Editing a minibinder against a Bacillota protein

The target was a pyridoxamine 5'-phosphate oxidase N-terminal domain-containing protein from Bacillota.

Target sequence: MNKNIEAILNTNNLCVLCTEHEGYPYCSLMTFTLGKDNKTLYMVAIDDSKKYKNIALNPNVSILMDNRQSLGKASKNEIMSITFEGYNEAIDQEKSEEGKKILLEKHPDLYEIIQNPKCVLLSIRLKAYKLLMGPTNSEEGYI

Starting binder sequence: HIQIDFYDRVVAVARARSDSPEVRDLIRKIEENLRQAKEYLRRIDATGGRNSDGDERKFQQYMDQAERYIVRLAFYAWQ

Here is the predicted structure of the unmutated complex.
Amino acid sequence: MNKNIEAILNTNNLCVLCTEHEGYPYCSLMTFTLGKDNKTLYMVAIDDSKKYKNIALNPNVSILMDNRQSLGKASKNEIMSITFEGYNEAIDQEKSEEGKKILLEKHPDLYEIIQNPKCVLLSIRLKAYKLLMGPTNSEEGYI
Amino acid sequence: HIQIDFYDRVVAVARARSDSPEVRDLIRKIEENLRQAKEYLRRIDATGGRNSDGDERKFQQYMDQAERYIVRLAFYAWQ
């Protein structure tokens, strides 16, 4: 995986998750963590939310993030953005609890949220990306 | 500051999406921490970054605290 992509995935707290219903996209701001395989994103949602209902019918998603968190006032790095294609992978309870643990390691303030019995773990398998580096440079790839 | 500007916008959007007590409380905490972070950033800028280690540490502490509440805010406001 490209080092710029790894840096964004490891330093960012938030991403945009895009789901679909009947041809219409629906975007949500999401907290996430990178799984230990570097190919999976873990997030949580409430099981009666619009994003979860969309994913239950169509697991295919797009995810957008950028490097604004690392740009800071003194940064000389280019503005970068990355779009992922991926899907919500069905996982068993043991893997769901493992994913929740990894998510809590990065975001301990989600502890009470995750105790809600309506809270479900999303396990997003990343398949492809498009990385934009400044206004004119791009890179595409498979994960 | 790009990250402060982003969090200010996240707060503004969350305020428009929800009026729940949880969201209001999180917004209040985020805004106080961002206000403090902005103050320390102003102090650092006024000296061109010289002899600013204490102020930089405080800036980062307030940013870290704001980010913790932002994590929870995203969950409640974007369901």
């Amino acid at each position: 995986m490209n080092k710029n992509i790894e840096a964004i995935l490891n330093t960012n707290n938030l991403c945009v998750l895009c789901t679909e219903h009947e041809g219409y996209p629906y975007c949500s701001l999401m907290t996430f963590t990178l799984g230990k395989d570097n190919k999976t994103l873990y997030m949580v949602a409430i099981d009666d939310s619009k994003k979860y209902k969309n994913i239950a019918l169509n697991p295919n998603v797009s995810i957008l993030m950028d490097n604004r968190q690392s740009l800071g006032k003194a940064s000389k790095n280019e503005i970068m953005s990355i779009t992922f294609e991926g899907y919500n992978e069905a996982i068993d309870q043991e893997k769901s609890e493992e994913g929740k643990k990894i998510l809590l390691e990065k975001h301990p303030d989600l502890y009470e949220i995750i105790q809600n019995p309506k809270c479900v773990l999303l396990s997003i398998r990343l398949k492809a990306y498009k990385l934009l580096m400044g206004p004119t440079n791009s890179e595409e790839g498979y994960i | 500051h790009i990250q402060i500007d982003f969090y200010d916008r996240v707060v503004a959007v969350a305020r428009a999406r929800s009026d729940s007590p949880e969201v209001r409380d999180l917004i209040r905490k985020i805004e106080e921490n961002l206000r403090q972070a902005k103050e320390y950033l102003r102090r650092i800028d006024a000296t061109g970054g010289r002899n600013s280690d204490g102020d930089e540490r405080k800036f980062q502490q307030y940013m870290d605290q704001a980010e913790r509440y932002i994590v929870r805010l995203a969950f409640y406001a974007w369901q």

All structures and changes in binding described here were computed by a predictive model, with nothing measured at the bench.

The first mutant combined H1F and V10I. At the binder's N-terminus, H1 only grazed target G72 and K73, while V10 in helix 1 rested on target L29. Predicted binding was stronger, and this mutant became the working design. F1 now lay against G72 and K73, and I10 kept the L29 contact. Either larger side chain may have buried more nonpolar surface, but their effects were not separated.

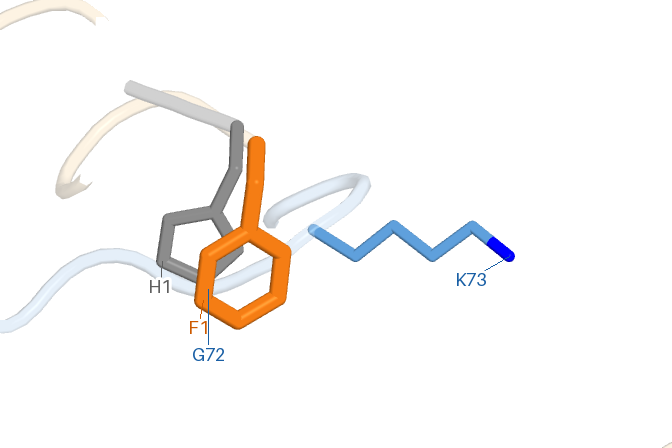
H1F beside target G72 and K73, with the old side chain in gray, the new one in orange and target residues in blue. The close-ups each come from a single predicted structure, whose polar contacts are dashed; a bond that most other predictions lack is treated as absent in the text.

Q79W changed the binder's C-terminal residue, whose backbone was hydrogen-bonded to that of target K50. The mutant scored far below the working design and was discarded. It could not be placed reliably on the target, so contacts offered no explanation, though the bulky indole may have been hard to accommodate.

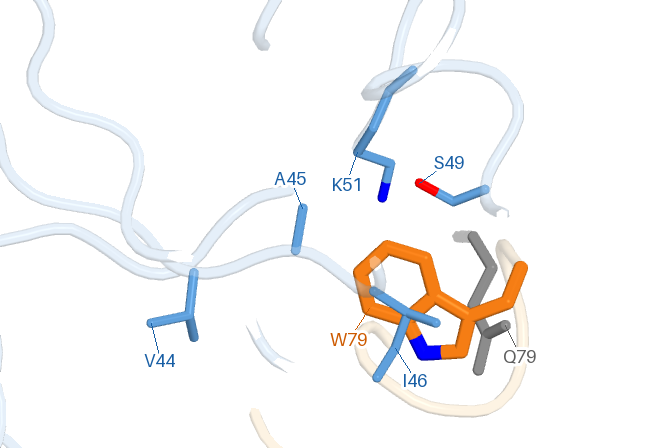
Q79W with target V44, A45, I46, S49 and K51.

R9A shortened a helix 1 arginine that had no consistent contact with the target. Predicted binding became much stronger, and the edit was kept. A9 made no consistent contact either, but binder I2 gained a backbone hydrogen bond to target G72. The benefit was presumably indirect, perhaps because removing a long, charged side chain changed how the helix settled.

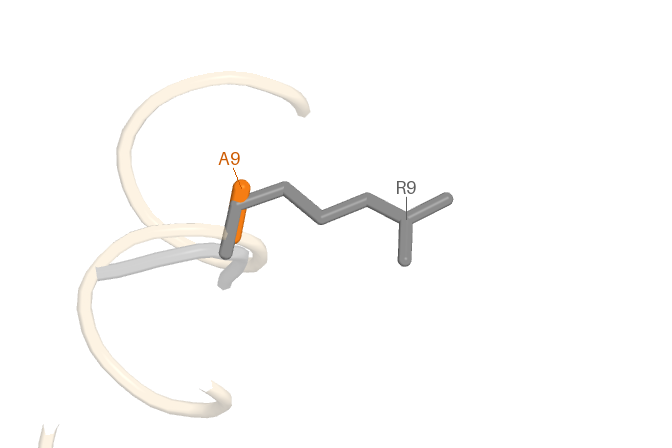
R9A, with no target residue near enough to be drawn.

E67H and A74S came together in helix 3, where E67 was hydrogen-bonded to target N13 and Q69, and A74 sat against target L29. The pair was computed to be unfavorable and was dropped. H67 merely touched N13, while S74 kept L29 and added a hydrogen bond to target T31. However, binder V71 lost its backbone bond to T31, and binder Y7 lost its hold on Q69. The serine may simply have traded one bond for another, though either edit could have caused the decline.

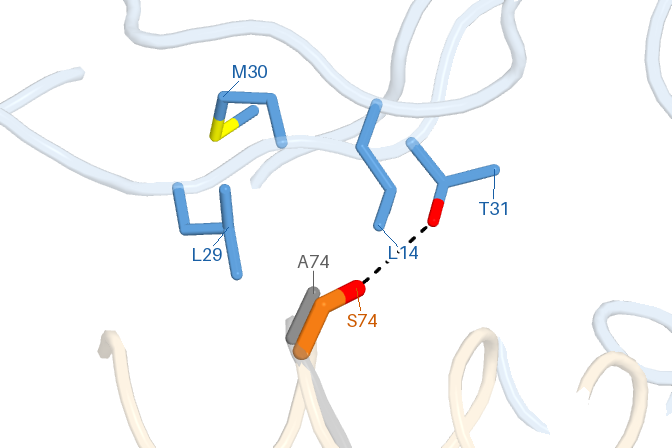
A74S among target L14, L29, M30 and T31.

F1L put a branched side chain in place of the ring lying on target G72 and K73. Predicted binding weakened, so F1 stayed. L1 reached only G72. The backbone bonds from binder I2 and Q3 to target G72 and L71 disappeared, as did the salt bridge from binder D45 to target K73. Leucine seemed to unsettle the binder's wider pairing with this target loop.

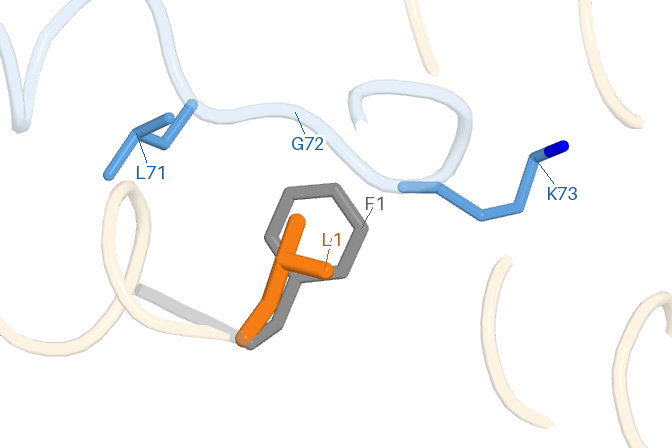
F1L next to target L71, G72 and K73.

In binder helix 3, R68L replaced an arginine that leaned on target D109. This edit was computed to be highly unfavorable and was not retained. The prediction gave no dependable arrangement from which to read new contacts. A plausible reason is that leucine offered the acidic D109 neither a positive charge nor a hydrogen bond donor.

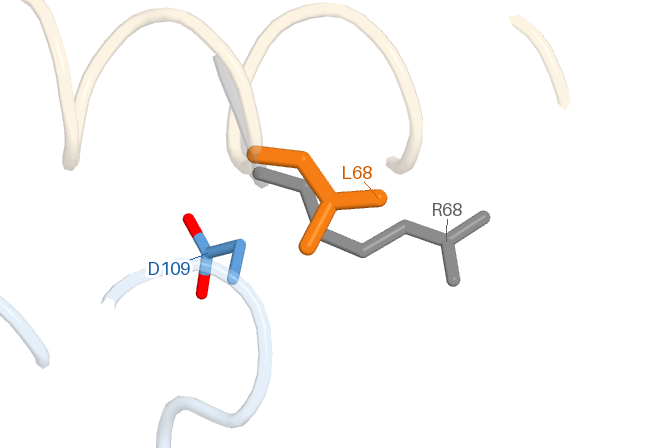
Binder R68L near target D109.

E67F exchanged the glutamate bonded to target N13 and Q69 for an aromatic ring. The mutant scored above the working design and replaced it. F67 nestled among target N13, L14, Q69 and H107. Binder R72 gained a salt bridge to target D109 and binder I2 reached target I79, although binder V71 lost its bond to target T31 and its contact with H107. Despite its polar groups, this patch apparently suited a hydrophobic side chain better than a carboxylate, which is costly to remove from water.

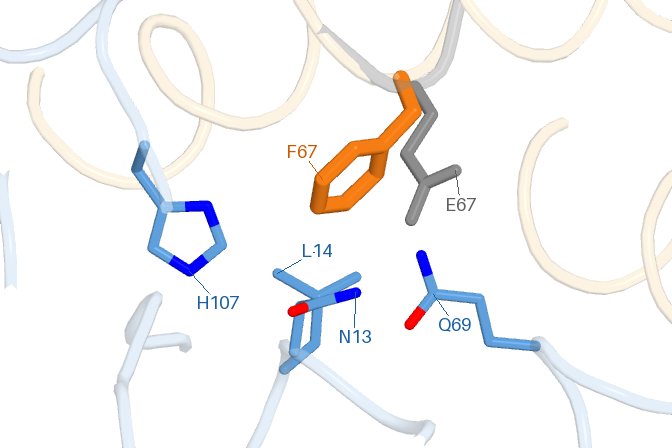
E67F among target N13, L14, Q69 and H107.

The next mutant paired V13A with R72K. V13 in helix 1 had no lasting target contact, whereas R72 in helix 3 formed the salt bridge to target D109. Together the edits were computed to be favorable, and both were carried forward. A13 remained out of contact, and K72 touched D109 without the salt bridge. These contacts did not explain the gain.

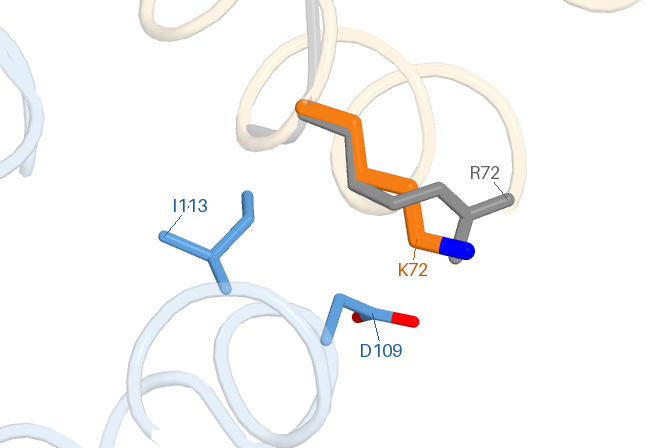
R72K with target D109 and I113.

K72A and A74G trimmed helix 3 residues that touched target D109 and L29, respectively. Predicted binding was far weaker, and the working design stood. No trustworthy bound structure emerged. Losing the positive charge near D109 could have mattered, as could introducing glycine, which lacks alanine's methyl group and tends to destabilize helices.

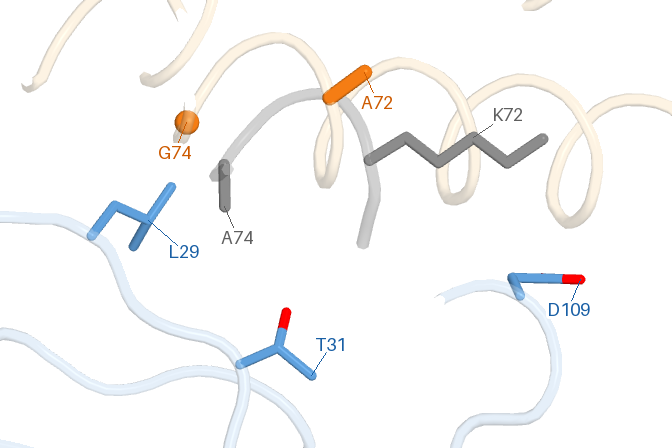
A74G and K72A with target L29, T31 and D109.

F67W and F75I altered both phenylalanines of helix 3. F67 lay against target N13, L14, Q69 and H107, and F75 against target I46 and I113. This mutant fell far below the working design and was set aside. W67 no longer reached H107, and I75 kept only I113. Binder Y7 also lost its hydrogen bond to Q69, and binder I70 came away from L14. Tryptophan may have been too large, isoleucine too short, or both.

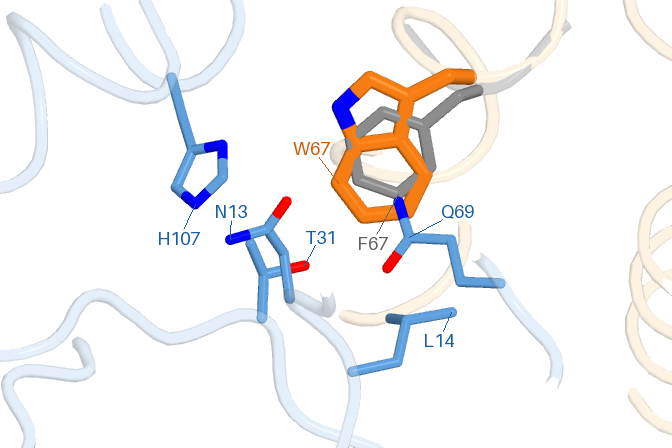
F67W among target N13, L14, T31, Q69 and H107.

Q3M was combined with K72E. In helix 1, Q3 lay against target Q69, hydrogen-bonded to its backbone, and paired backbone to backbone with target L71. K72 touched target D109. The combination was computed to be strongly unfavorable, and neither edit was kept. M3 contacted target R68 and Q69 without those hydrogen bonds, and binder I2 lost its bond to target G72. E72 brought a negative charge close to D109. Lost bonds and charge repulsion were both plausible causes.

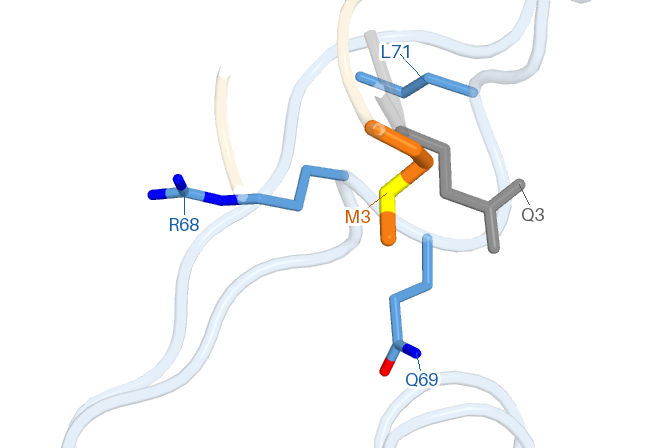
Q3M beside target R68, Q69 and L71.

F67L replaced the ring seated among target N13, L14, Q69 and H107 with a smaller hydrophobic group. Predicted binding was essentially unchanged, and F67 was retained. L67 touched only N13 and Q69, and binder Y7 lost its bond to Q69. Meanwhile, binder V71 recovered its bond to target T31 and its contact with H107, and binder A74 reached target M30. These shifts may have balanced out, suggesting that an aromatic ring was not essential here.

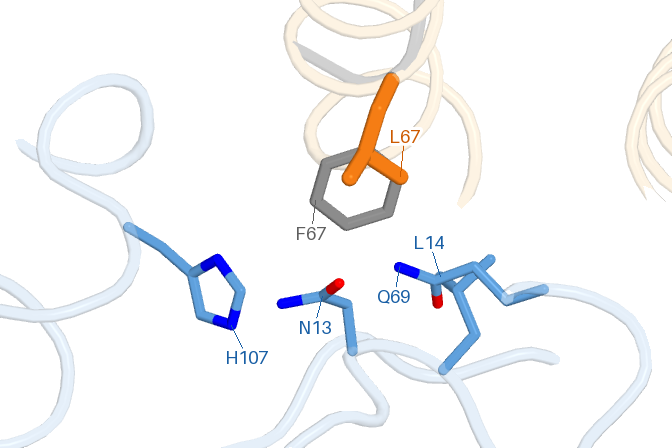
F67L with target N13, L14, Q69 and H107.

Q3D shortened and charged the glutamine that was bonded to the backbones of target Q69 and L71. The result was much weaker predicted binding, so Q3 remained. D3 only brushed target R68 and Q69, its hydrogen bonds were gone, and binder I2 lost its bond to target G72. New contacts near the binder's C-terminus did not compensate. Aspartate probably lacked both the reach and the hydrogen bond donor that glutamine supplied.

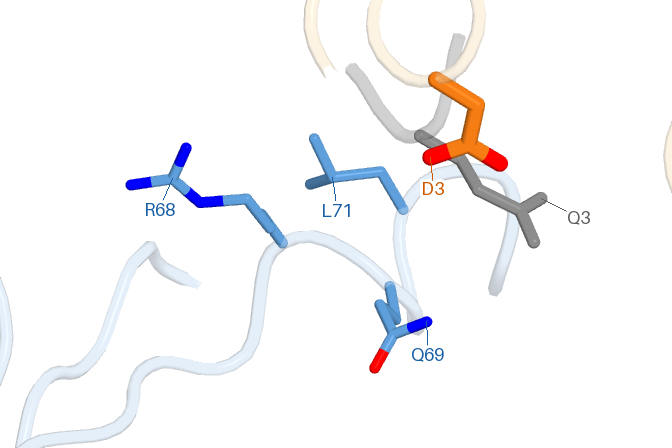
Q3D beside target R68, Q69 and L71.

F1H restored the original histidine where phenylalanine lay on target G72 and K73. It scored about level with the working design, which kept F1. H1 touched G72 alone, while binder L41 picked up a contact with K73. Direct contact between position 1 and K73 thus looked dispensable, and a flat ring may have been what leucine lacked. The result also hinted that V10I drove the earlier joint gain, although the surrounding sequence had since changed.

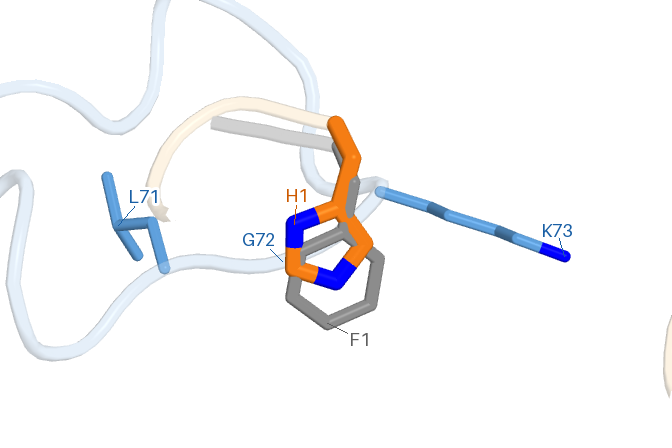
F1H next to target L71, G72 and K73.

R68Y replaced the binder arginine that by now both touched target D109 and formed a salt bridge with it. Predicted binding weakened sharply, and the edit was rejected. Y68 still lay against D109 but could not pair charges with it. Binder I2 also lost target A74, and binder F67 lost target H107. Taken with R68L, this suggested that the position needed positive charge more than bulk.

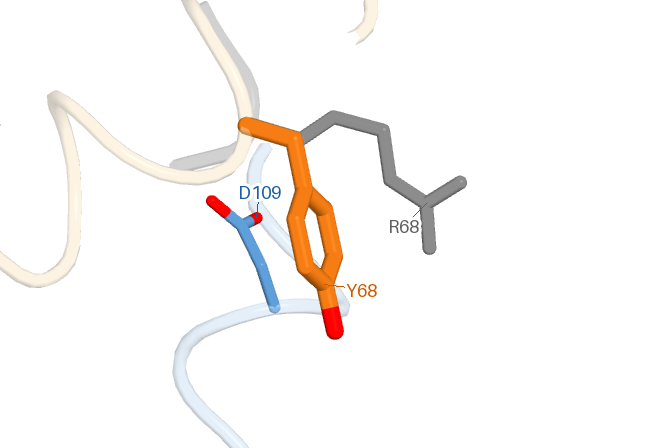
Binder R68Y near target D109.

F1H and K72R together restored starting residues, replacing the phenylalanine on target G72 and K73 and the lysine on target D109. The pair was computed to be roughly neutral and was not adopted. H1 touched G72, R72 touched D109, and binder V71 also reached D109. Since F1H alone had been neutral, lysine and arginine appeared interchangeable here, pointing tentatively to V13A as the useful edit when it accompanied R72K.

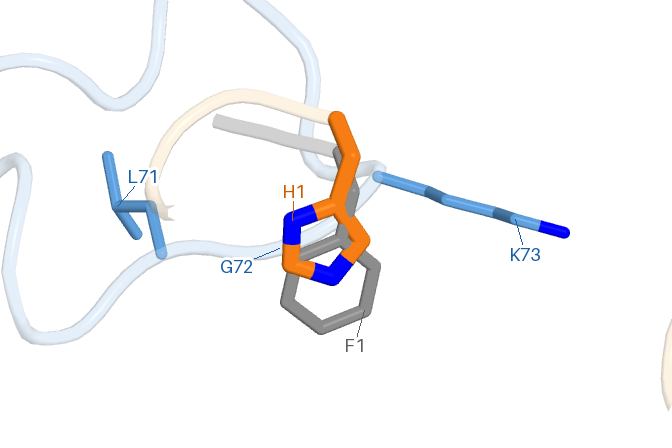
F1H, from the mutant also carrying K72R, with target L71, G72 and K73.

Another mutant joined F1H to Y40H. F1 rested on target G72 and K73, while Y40 in helix 2 had no regular target contact. Predicted binding hardly moved, and the working design was left as it was. H1 again touched only G72, and H40 stayed out of contact, probably explaining why that edit was tolerated.

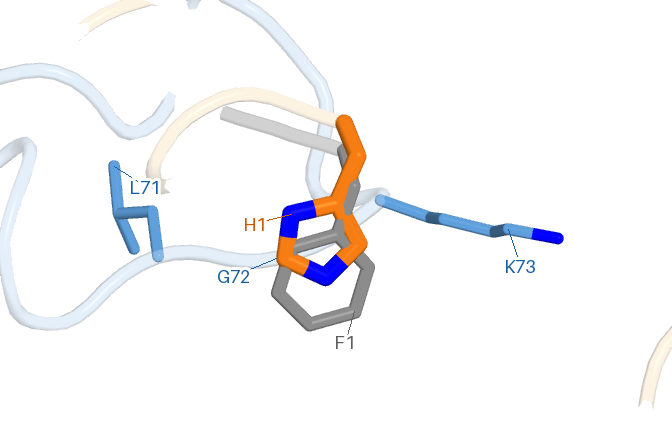
F1H, from the mutant also carrying Y40H, with target L71, G72 and K73.

The best design overall carried H1F, R9A, V10I, V13A, E67F and R72K. It scored far above the starting binder, and its interface was predicted with confidence.

Final binder sequence: FIQIDFYDAIVAAARARSDSPEVRDLIRKIEENLRQAKEYLRRIDATGGRNSDGDERKFQQYMDQAFRYIVKLAFYAWQ

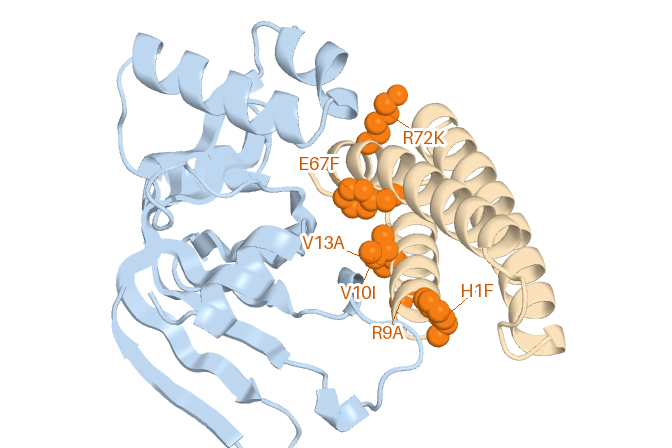
The whole final complex, with the target in pale blue, the binder in pale orange and side chains that differ from the start as orange spheres.

The predictions favored a binder whose N-terminus followed the target from R68 to A74, held by hydrogen bonds from binder I2, Q3 and Y7, packing from binder F6, and a salt bridge from binder D45 to target K73. Glutamine was preferred at position 3, while position 1 accepted phenylalanine or histidine more readily than leucine.

They also favored a broad hydrophobic face. Binder I10, A74 and W78 covered target L29, binder I70 met target L14, binder V71 met target T31 and L110, and binder F75 and Y76 shared target I113. Several of these were never edited, so their importance rested on modelled contacts alone. Phenylalanine or leucine suited position 67. Opposite target D109, the preference was for arginine at 68 and either lysine or arginine at 72. Away from direct contact, alanine was favored at 9 and possibly at 13.

The clearest things to avoid, on these predictions, were aspartate at position 3, leucine or tyrosine at 68, and tryptophan at 79. Methionine at 3, histidine or tryptophan at 67, alanine or glutamate at 72, serine or glycine at 74, and isoleucine at 75 were also suspect, but each was tried only as part of an unfavorable pair.